# Substitutions in a nanobody against Arabidopsis LURP-one-related 7

The surface this nanobody covers on Protein LURP-one-related 7, from Arabidopsis thaliana, spans several strands, neighbouring loops and part of a C-terminal helix. It mixes hydrophobic side chains with lysines and arginines.

Target sequence: MADSETPYHPDPEDLRRIPVDLFASKKLPGLSSGDLGFADSSEHLVFILRKSSSSLKSLLDSSGVPLFSISRLHNGVWELHKGDVEKRKDLVLTVKRTSKRFSKTESEVSFAGESSENLVIKGVPFQKSCTIYSQDSIVAQTSLMYKLRQIYVGRSKFRLTIFPGSIDHSLVVAMVAIFLQG

Starting nanobody: ELQLVESGGGLVQAGGSLTVSCAASGFTFDDYAMGWSRQAPGKERELVAGITSGGSTYYADTVKGRFTISRDNAKNTLYLQMNSLKPEDTAMYYCAADEYFDSSGWEFDYWGQGTQVTVSG

In silico complex, binder last:
Amino acid sequence: MADSETPYHPDPEDLRRIPVDLFASKKLPGLSSGDLGFADSSEHLVFILRKSSSSLKSLLDSSGVPLFSISRLHNGVWELHKGDVEKRKDLVLTVKRTSKRFSKTESEVSFAGESSENLVIKGVPFQKSCTIYSQDSIVAQTSLMYKLRQIYVGRSKFRLTIFPGSIDHSLVVAMVAIFLQG
Amino acid sequence: ELQLVESGGGLVQAGGSLTVSCAASGFTFDDYAMGWSRQAPGKERELVAGITSGGSTYYADTVKGRFTISRDNAKNTLYLQMNSLKPEDTAMYYCAADEYFDSSGWEFDYWGQGTQVTVSG
């Protein structure tokens, strides 16, 4: 490692405390037609959302390896399972709408097992507006990639900012994908 | 090829009601977010209402409480029920579709030719 005392080498734990931005788009290098990609600021794919049917989708890593399957039940409840759509394993979480008032929607995320902490998602799905709360703390938040009606539009559909915390980024992306579809 | 065909426009008196419809074909309707935009003469196009594939709705402040968007996935049809119509609601109403949630509410990928709604009085 450097024997010099460079102040530019941040502590590894400090790197975990920096928010991470992911940019959602259908038009990214290496992305297959029909997929939605989540990329870093350099347009490198991090996650891929792939549709199998209107009620069944896969969240993949950048190499195309299935991480989770996302399924919508007929009553509007969403389930997230580990693994591929064809060999789904353990249930990880469910997402259920708890409130809808005009355009504003609230949903509750319940983790499988003995987890005591539910999350709340609030926003306006049609407007790609989504904020995930853990009690009083914000876990993640979407923002539109600018644009008041200026001609500079359209590379990414929205930005997802994931704040430092203990929740896996792939779970955050899955929860956002679920909320914005419903 | 994707097609959106609006119908149901017409002349209605202020305070009246009207439903416009949009028949969709050439795609898996359930997978698309749908919307209604309108453009009055001399004005910019305005997003009026939207509905996600999962049924969540959006309304512009100018129509909130008076208009209702809905979809019938079995018939591949989008509806806009317009109540308590005002002369300011006079416009060409366009059906629009956007695949998935990946498009912004700024630009829909697909548009119909529109249906005229005229509110008199």
């Amino acid at each position: 490692m450097a024997d010099s005392e460079t102040p530019y080498h941040p502590d590894p734990e400090d790197l975990r405390r920096i928010p991470v931005d992911l940019f959602a788009s259908k038009k990214l290098p290496g992305l297959s037609s029909g997929d939605l990609g989540f990329a870093d600021s350099s347009e490198h794919l991090v996650f891929i959302l792939r549709k199998s049917s209107s009620s069944l989708k896969s969240l993949l890593d950048s190499s195309g390896v299935p991480l989770f399957s996302i399924s919508r039940l007929h009553n509007g409840v969403w389930e997230l399972h580990k693994g591929d759509v064809e060999k789904r394993k353990d249930l990880v979480l469910t997402v259920k709408r708890t409130s809808k008032r005009f355009s504003k929607t609230e949903s509750e995320v319940s983790f499988a097992g003995e987890s005591s902490e539910n999350l709340v998602i609030k926003g306006v799905p049609f407007q790609k507006s989504c904020t995930i709360y853990s009690q009083d703390s914000i876990v993640a938040q979407t923002s539109l990639m600018y644009k008041l009606r200026q001609i500079y539009v359209g590379r990414s559909k929205f930005r997802l900012t994931i704040f430092p915390g203990s929740i896996d980024h792939s779970l955050v992306v899955a929860m956002v994908a679920i909320f914005l579809q419903g | 090829e994707l097609q959106l065909v609006e119908s149901g426009g017409g002349l209605v008196q202020a305070g009246g009601s009207l439903t416009v419809s949009c028949a969709a074909s050439g795609f898996t309707f359930d997978d698309y977010a749908m919307g209604w935009s309108r453009q009055a003469p001399g004005k910019e196009r305005e997003l009026v209402a939207g509905i996600t594939s999962g049924g969540s709705t959006y309304y512009a402040d100018t129509v909130k409480g008076r208009f209702t968007i809905s979809r019938d996935n079995a018939k591949n049809t989008l509806y806009l029920q317009m109540n308590s119509l005002k002369p300011e609601d006079t416009a060409m109403y366009y059906c629009a579709a956007d695949e998935y949630f990946d498009s912004s509410g700024w630009e829909f990928d697909y548009w119909g030719q529109g249906t005229q709604v005229t509110v008199s009085g």

A script chooses the substitutions, and each round is compared with the current lead, the best design so far. All structures and outcomes here are computed, and none is confirmed by experiment.

## Round 1: D31A/F101M/S104Q/W106F/F108N

D31A lies in the binder's first binding loop, CDR1, and the rest lie in CDR3. The starting design has no reliable placement on the target, so its contacts are unknown. Predicted binding goes down. The variant cannot be placed reliably either, leaving no contacts to explain the decline.

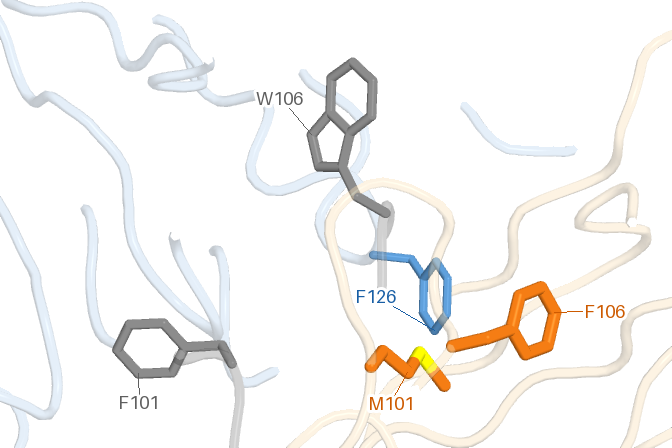
F101M and W106F near target F126, with the old binder laid onto the new pose, old side chains gray, new ones orange and target residues blue. The close-ups each come from a single predicted structure, whose polar contacts are dashed; the text counts only contacts that most of the models share.

## Round 2: D102G/S104E/G105W/W106S/E107D

These substitutions rewrite much of the starting CDR3, again with no known contacts. They likely make the nanobody a far tighter binder, and the variant becomes the current lead.

A credible pose emerges, yet the new residues do little directly. Binder G102 grazes target F126 and K128, binder S106 and D107 brush target R155, and binder E104 and W105 find no lasting partner. The gain may come from loop shape, with no single substitution isolated.

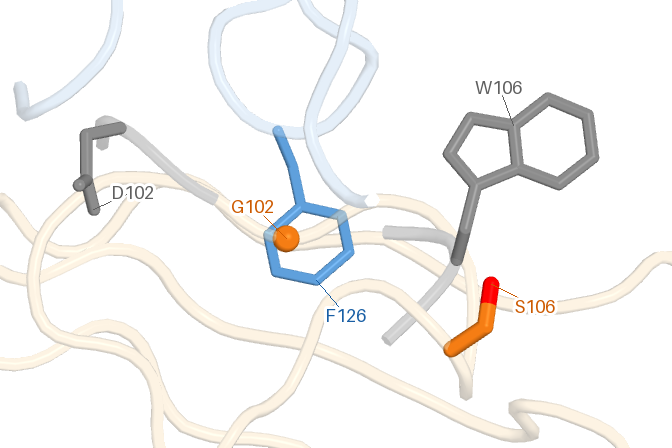
D102G and W106S near target F126, with the old binder laid onto the new pose.

## Round 3: F101H

In CDR3, F101 rests against target L36, F158, L180 and Q181. The F101H variant is predicted to engage the target less strongly than the current lead.

The histidine leaves that mostly hydrophobic pocket for target F126 and K128, and binder Y100 loses its hold on target G34. A smaller, more polar ring probably suits the pocket poorly, and its new hydrogen bonds do not appear to compensate.

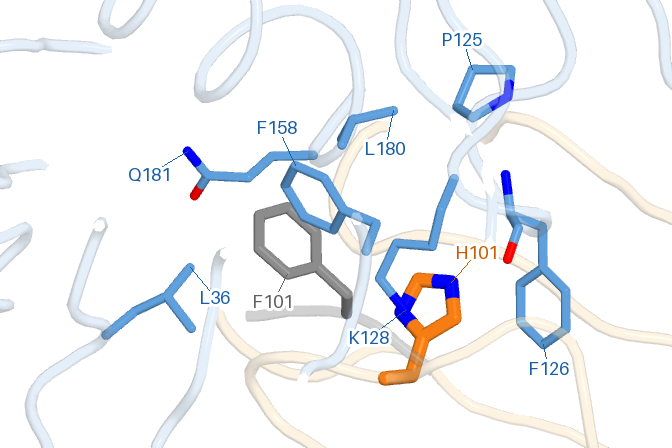
F101H among target L36, F126, K128, F158, L180 and Q181.

## Round 4: E104Y/S106G

In CDR3, E104 has no lasting contact and S106 only skims target R155. Modelled binding rises sharply with this pair, and both are carried forward.

Binder Y104 now lies against target Q127 and L144, while binder G106 has no steady partner. An aromatic ring plausibly covers the leucine better than a carboxylate can, although glycine may also help the loop turn.

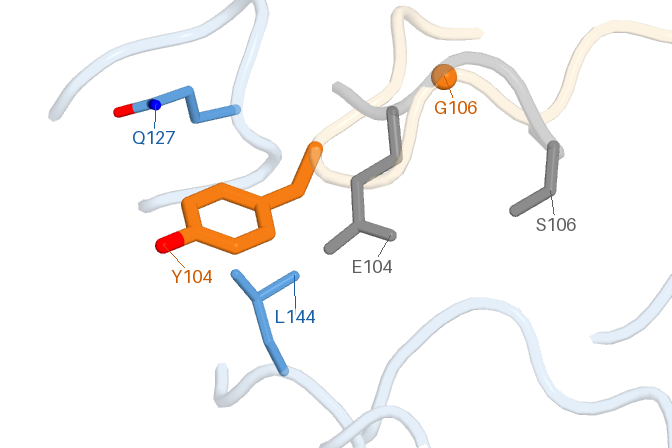
E104Y and S106G with target Q127 and L144, the old binder laid onto the new pose.

## Round 5: E99Q/Y104W

In CDR3, E99 lightly touches target G34, K51 and K57, and binder Y104 covers target Q127 and L144. The pair likely makes a looser binder than the current lead.

Binder Q99 hydrogen-bonds to the target G34 backbone, and the tryptophan extends to target Y146. However, binder T52 loses target P125 and Q181. That loss, or the removal of a negative charge near lysines, may outweigh the additions.

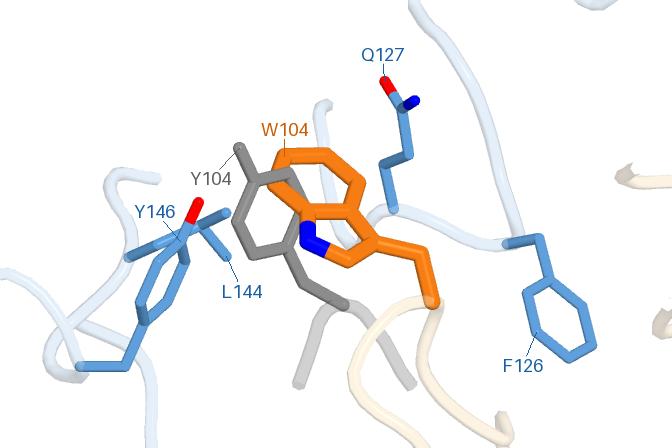
Y104W beside target F126, Q127, L144 and Y146.

## Round 6: D30R

In CDR1, D30 hydrogen-bonds through its backbone to target R72. The variant is expected to engage the target about as strongly as the current lead, and is not kept.

The arginine retains that bond and adds one to target S55, but puts positive charge beside target R72. These effects may cancel.

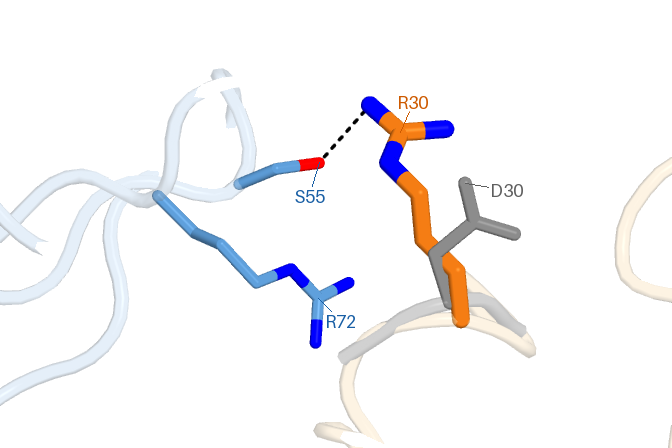
D30R beside target S55 and R72.

## Round 7: S53E

In CDR2, S53 hydrogen-bonds to target R72 and the backbone of target Q181. Computed binding stays about level with S53E, so the current lead stands.

The glutamate forms a salt bridge with target K57 and keeps the backbone pairing with target Q181, but gives up the serine's other hydrogen bonds. This looks like an even trade.

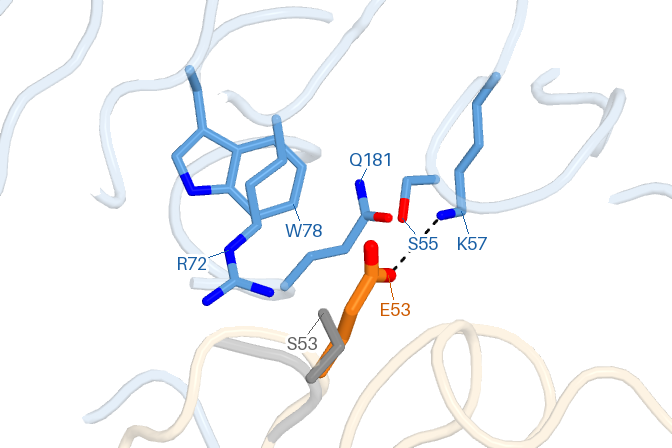
S53E among target S55, K57, R72, W78 and Q181.

## Round 8: E99T/S103E/G106S

In CDR3, E99 grazes target G34, K51 and K57, binder S103 pairs backbone to backbone with target F126, and binder G106 has no stable contact. Together, the substitutions likely make a much looser binder than the current lead.

Binder T99 hydrogen-bonds to target K26, but binder E103 loses the backbone pairing and merely brushes target K157. Binder D30 and S53 also lose hydrogen bonds to target R72, suggesting a disturbance that spreads beyond CDR3.

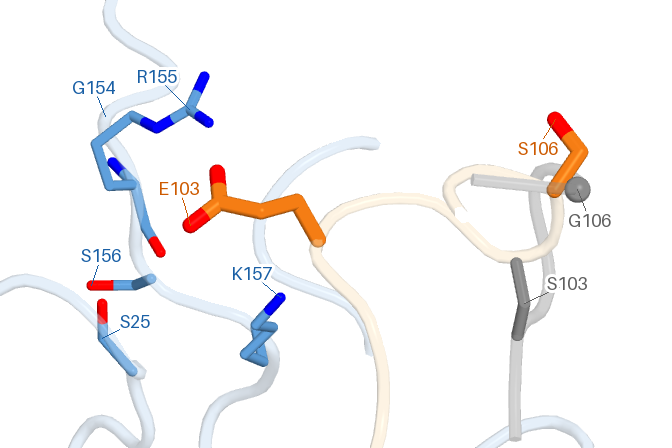
S103E and G106S near target R155, S156 and K157, with the old binder laid onto the new pose.

## Round 9: S53E/W105S

Binder S53 hydrogen-bonds to target R72 and Q181, while W105 in CDR3 leans on target Y146 and K147. This variant is predicted to engage the target slightly more strongly, and becomes the current lead.

Binder E53 now forms salt bridges with target K57 and R72 and rests against target W78. Binder D31 also pairs with target R72, while binder S105 only skims target V153. Since S53E alone is neutral, removing the bulky tryptophan may let the loops settle differently, though W105S is not tested alone.

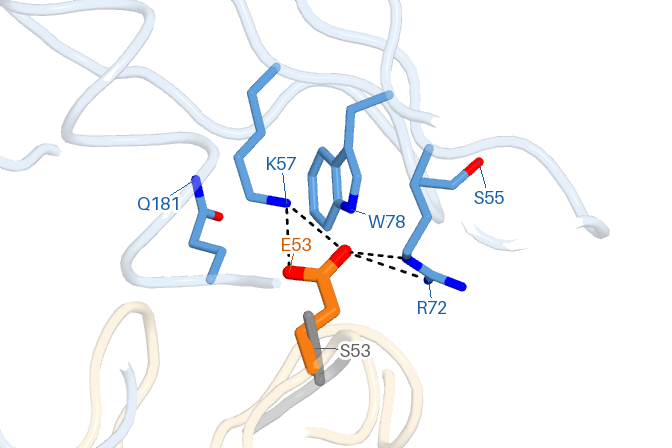
S53E with target S55, K57, R72, W78 and Q181.

## Round 10: E99Y/Y100W/S103E

In the current lead, E99 forms a salt bridge with target K51. Binder Y100 hydrogen-bonds to the backbones of target G34, L49 and K51, and binder S103 pairs with target F126. Predicted binding falls with these CDR3 substitutions.

The new rings both lie against target K51, but the salt bridge is gone, and of the tyrosine's hydrogen bonds, binder W100 keeps only that to target G34. Binder E103 moves to target S156. Added packing apparently fails to replace the polar contacts.

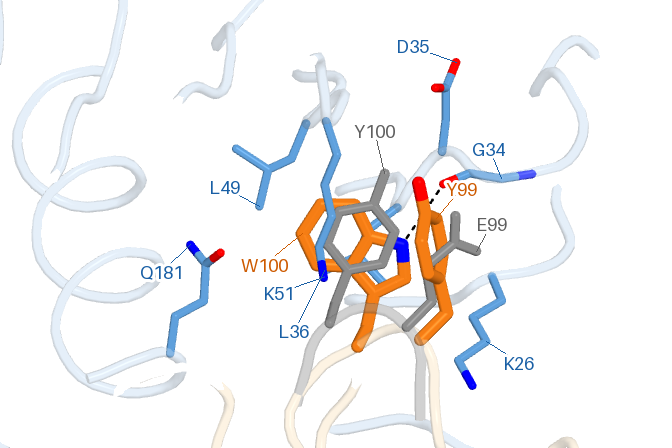
Y100W and E99Y among target K26, G34, D35, L36, L49 and K51.

## Round 11: E99Q/S103E/Y104W

Binder E99 holds target K51, binder S103 pairs with target F126, and binder Y104 covers target Q127 and L144. The combination likely makes a far looser binder than the current lead.

The tryptophan keeps the tyrosine's partners, but binder Q99 and E103 make only glancing contacts. Losing the salt bridge and backbone pairing is a plausible cause.

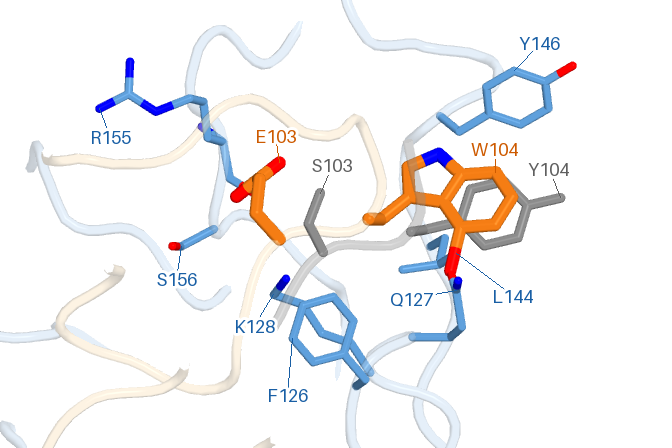
Y104W and S103E near target F126, Q127, K128 and L144.

## Round 12: E99Q/Y100W/S103E

Binder E99 and Y100 grip the target around G34, L49 and K51, and binder S103 bonds to target F126. The variant is modelled as engaging the target less strongly than the current lead.

Binder W100 packs broadly but lacks the hydrogen bonds to target L49 and K51, and binder Q99 cannot form a salt bridge. Binder E103 gains one with target K128, which may soften the loss of its backbone pairing.

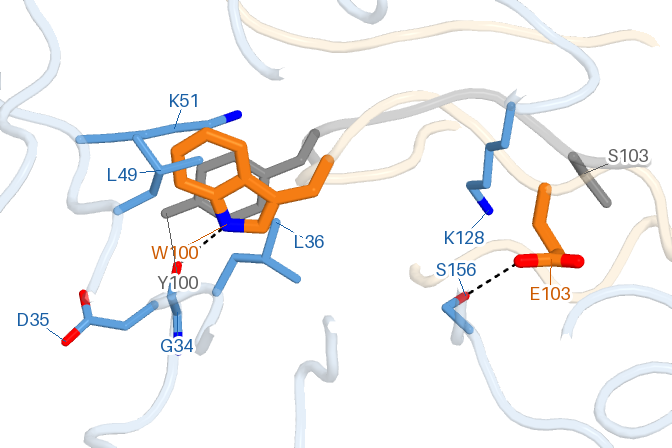
Y100W and S103E with target G34, L36, L49, K51 and K128.

## Round 13: Y32E/T52M/Y104F

In CDR1, Y32 brushes target K51. In CDR2, T52 sits against target P125 and F126 and hydrogen-bonds to the target Q181 backbone. Binder Y104 covers target Q127 and L144. Computed binding drops steeply.

The variant has no trustworthy pose, so contacts cannot explain the result. Replacing a small, hydrogen-bonded threonine with methionine is one suspect, but any of the substitutions could contribute.

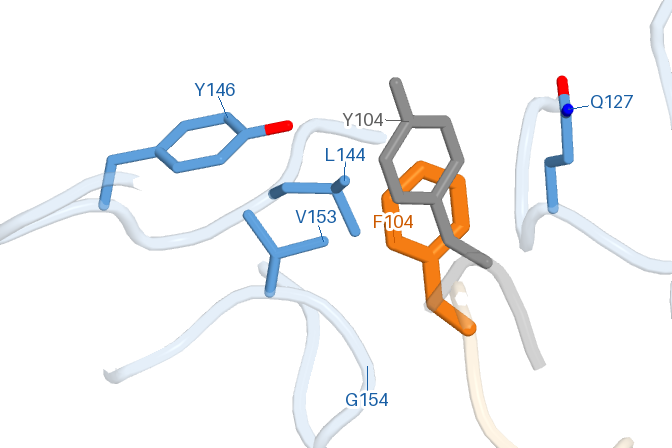
Y104F with target Q127, L144, Y146, V153 and G154.

## Round 14: S103L

Binder S103 meets the target through its backbone hydrogen bond with target F126. S103L likely makes a much looser binder than the current lead.

The leucine loses that bond and lies against target S156, while binder T28 and D31 lose their packing with target S54. Every S103E variant loses the same bond, so a small side chain probably allows the loop shape that the pairing needs.

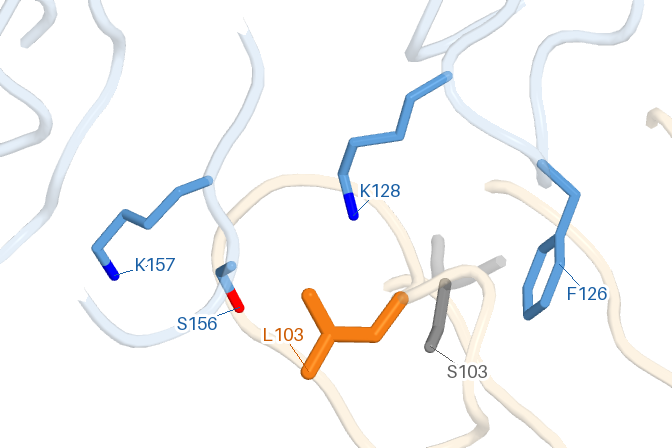
S103L near target F126, K128, S156 and K157.

## The resulting design

The best design comes from round 9 and carries S53E/D102G/S104Y/G105S/W106G/E107D relative to the start. It is predicted to bind far better than the starting nanobody, with a confidently modelled interface.

Final sequence: ELQLVESGGGLVQAGGSLTVSCAASGFTFDDYAMGWSRQAPGKERELVAGITEGGSTYYADTVKGRFTISRDNAKNTLYLQMNSLKPEDTAMYYCAADEYFGSYSGDFDYWGQGTQVTVSG

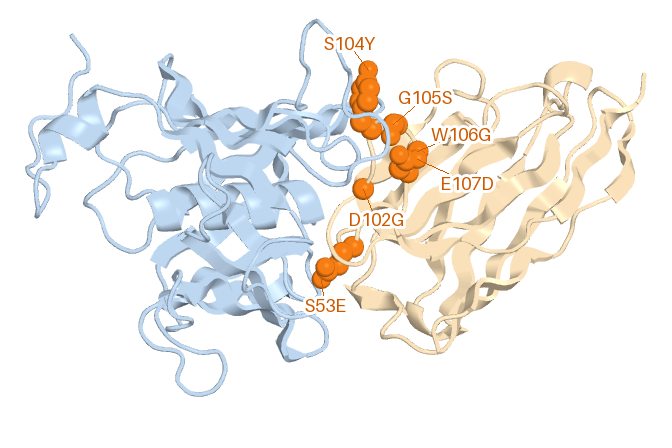
The whole final complex, with the target pale blue, the binder pale orange and side chains that differ from the start as orange spheres.

## What this target wants from a binder

The predictions favor a hydrophobic ring at binder position 101, filling the pocket around target L36, F158, A177 and L180, and a small serine at binder 103, pairing with the target F126 backbone. Single substitutions support both.

With less direct evidence, they favor tyrosine at binder 100 for hydrogen bonds to the target backbone, tyrosine at binder 104 against target Q127 and L144, and small residues at binder 102, 105 and 106. Binder L47, T52, Y58 and F108 surround target F126. Acidic side chains meet the basic ones: binder D31 and E53 at target R72, binder E99 at target K51, and binder D98 and D109 at target K26.

In the binder, the predictions argue against histidine at 101, leucine at 103, and the tested combinations that replace E99 or T52 or introduce E103. Tryptophan at 100 or 104 appears only in variants predicted to bind worse, so extra bulk seems a poor trade for established hydrogen bonds and salt bridges.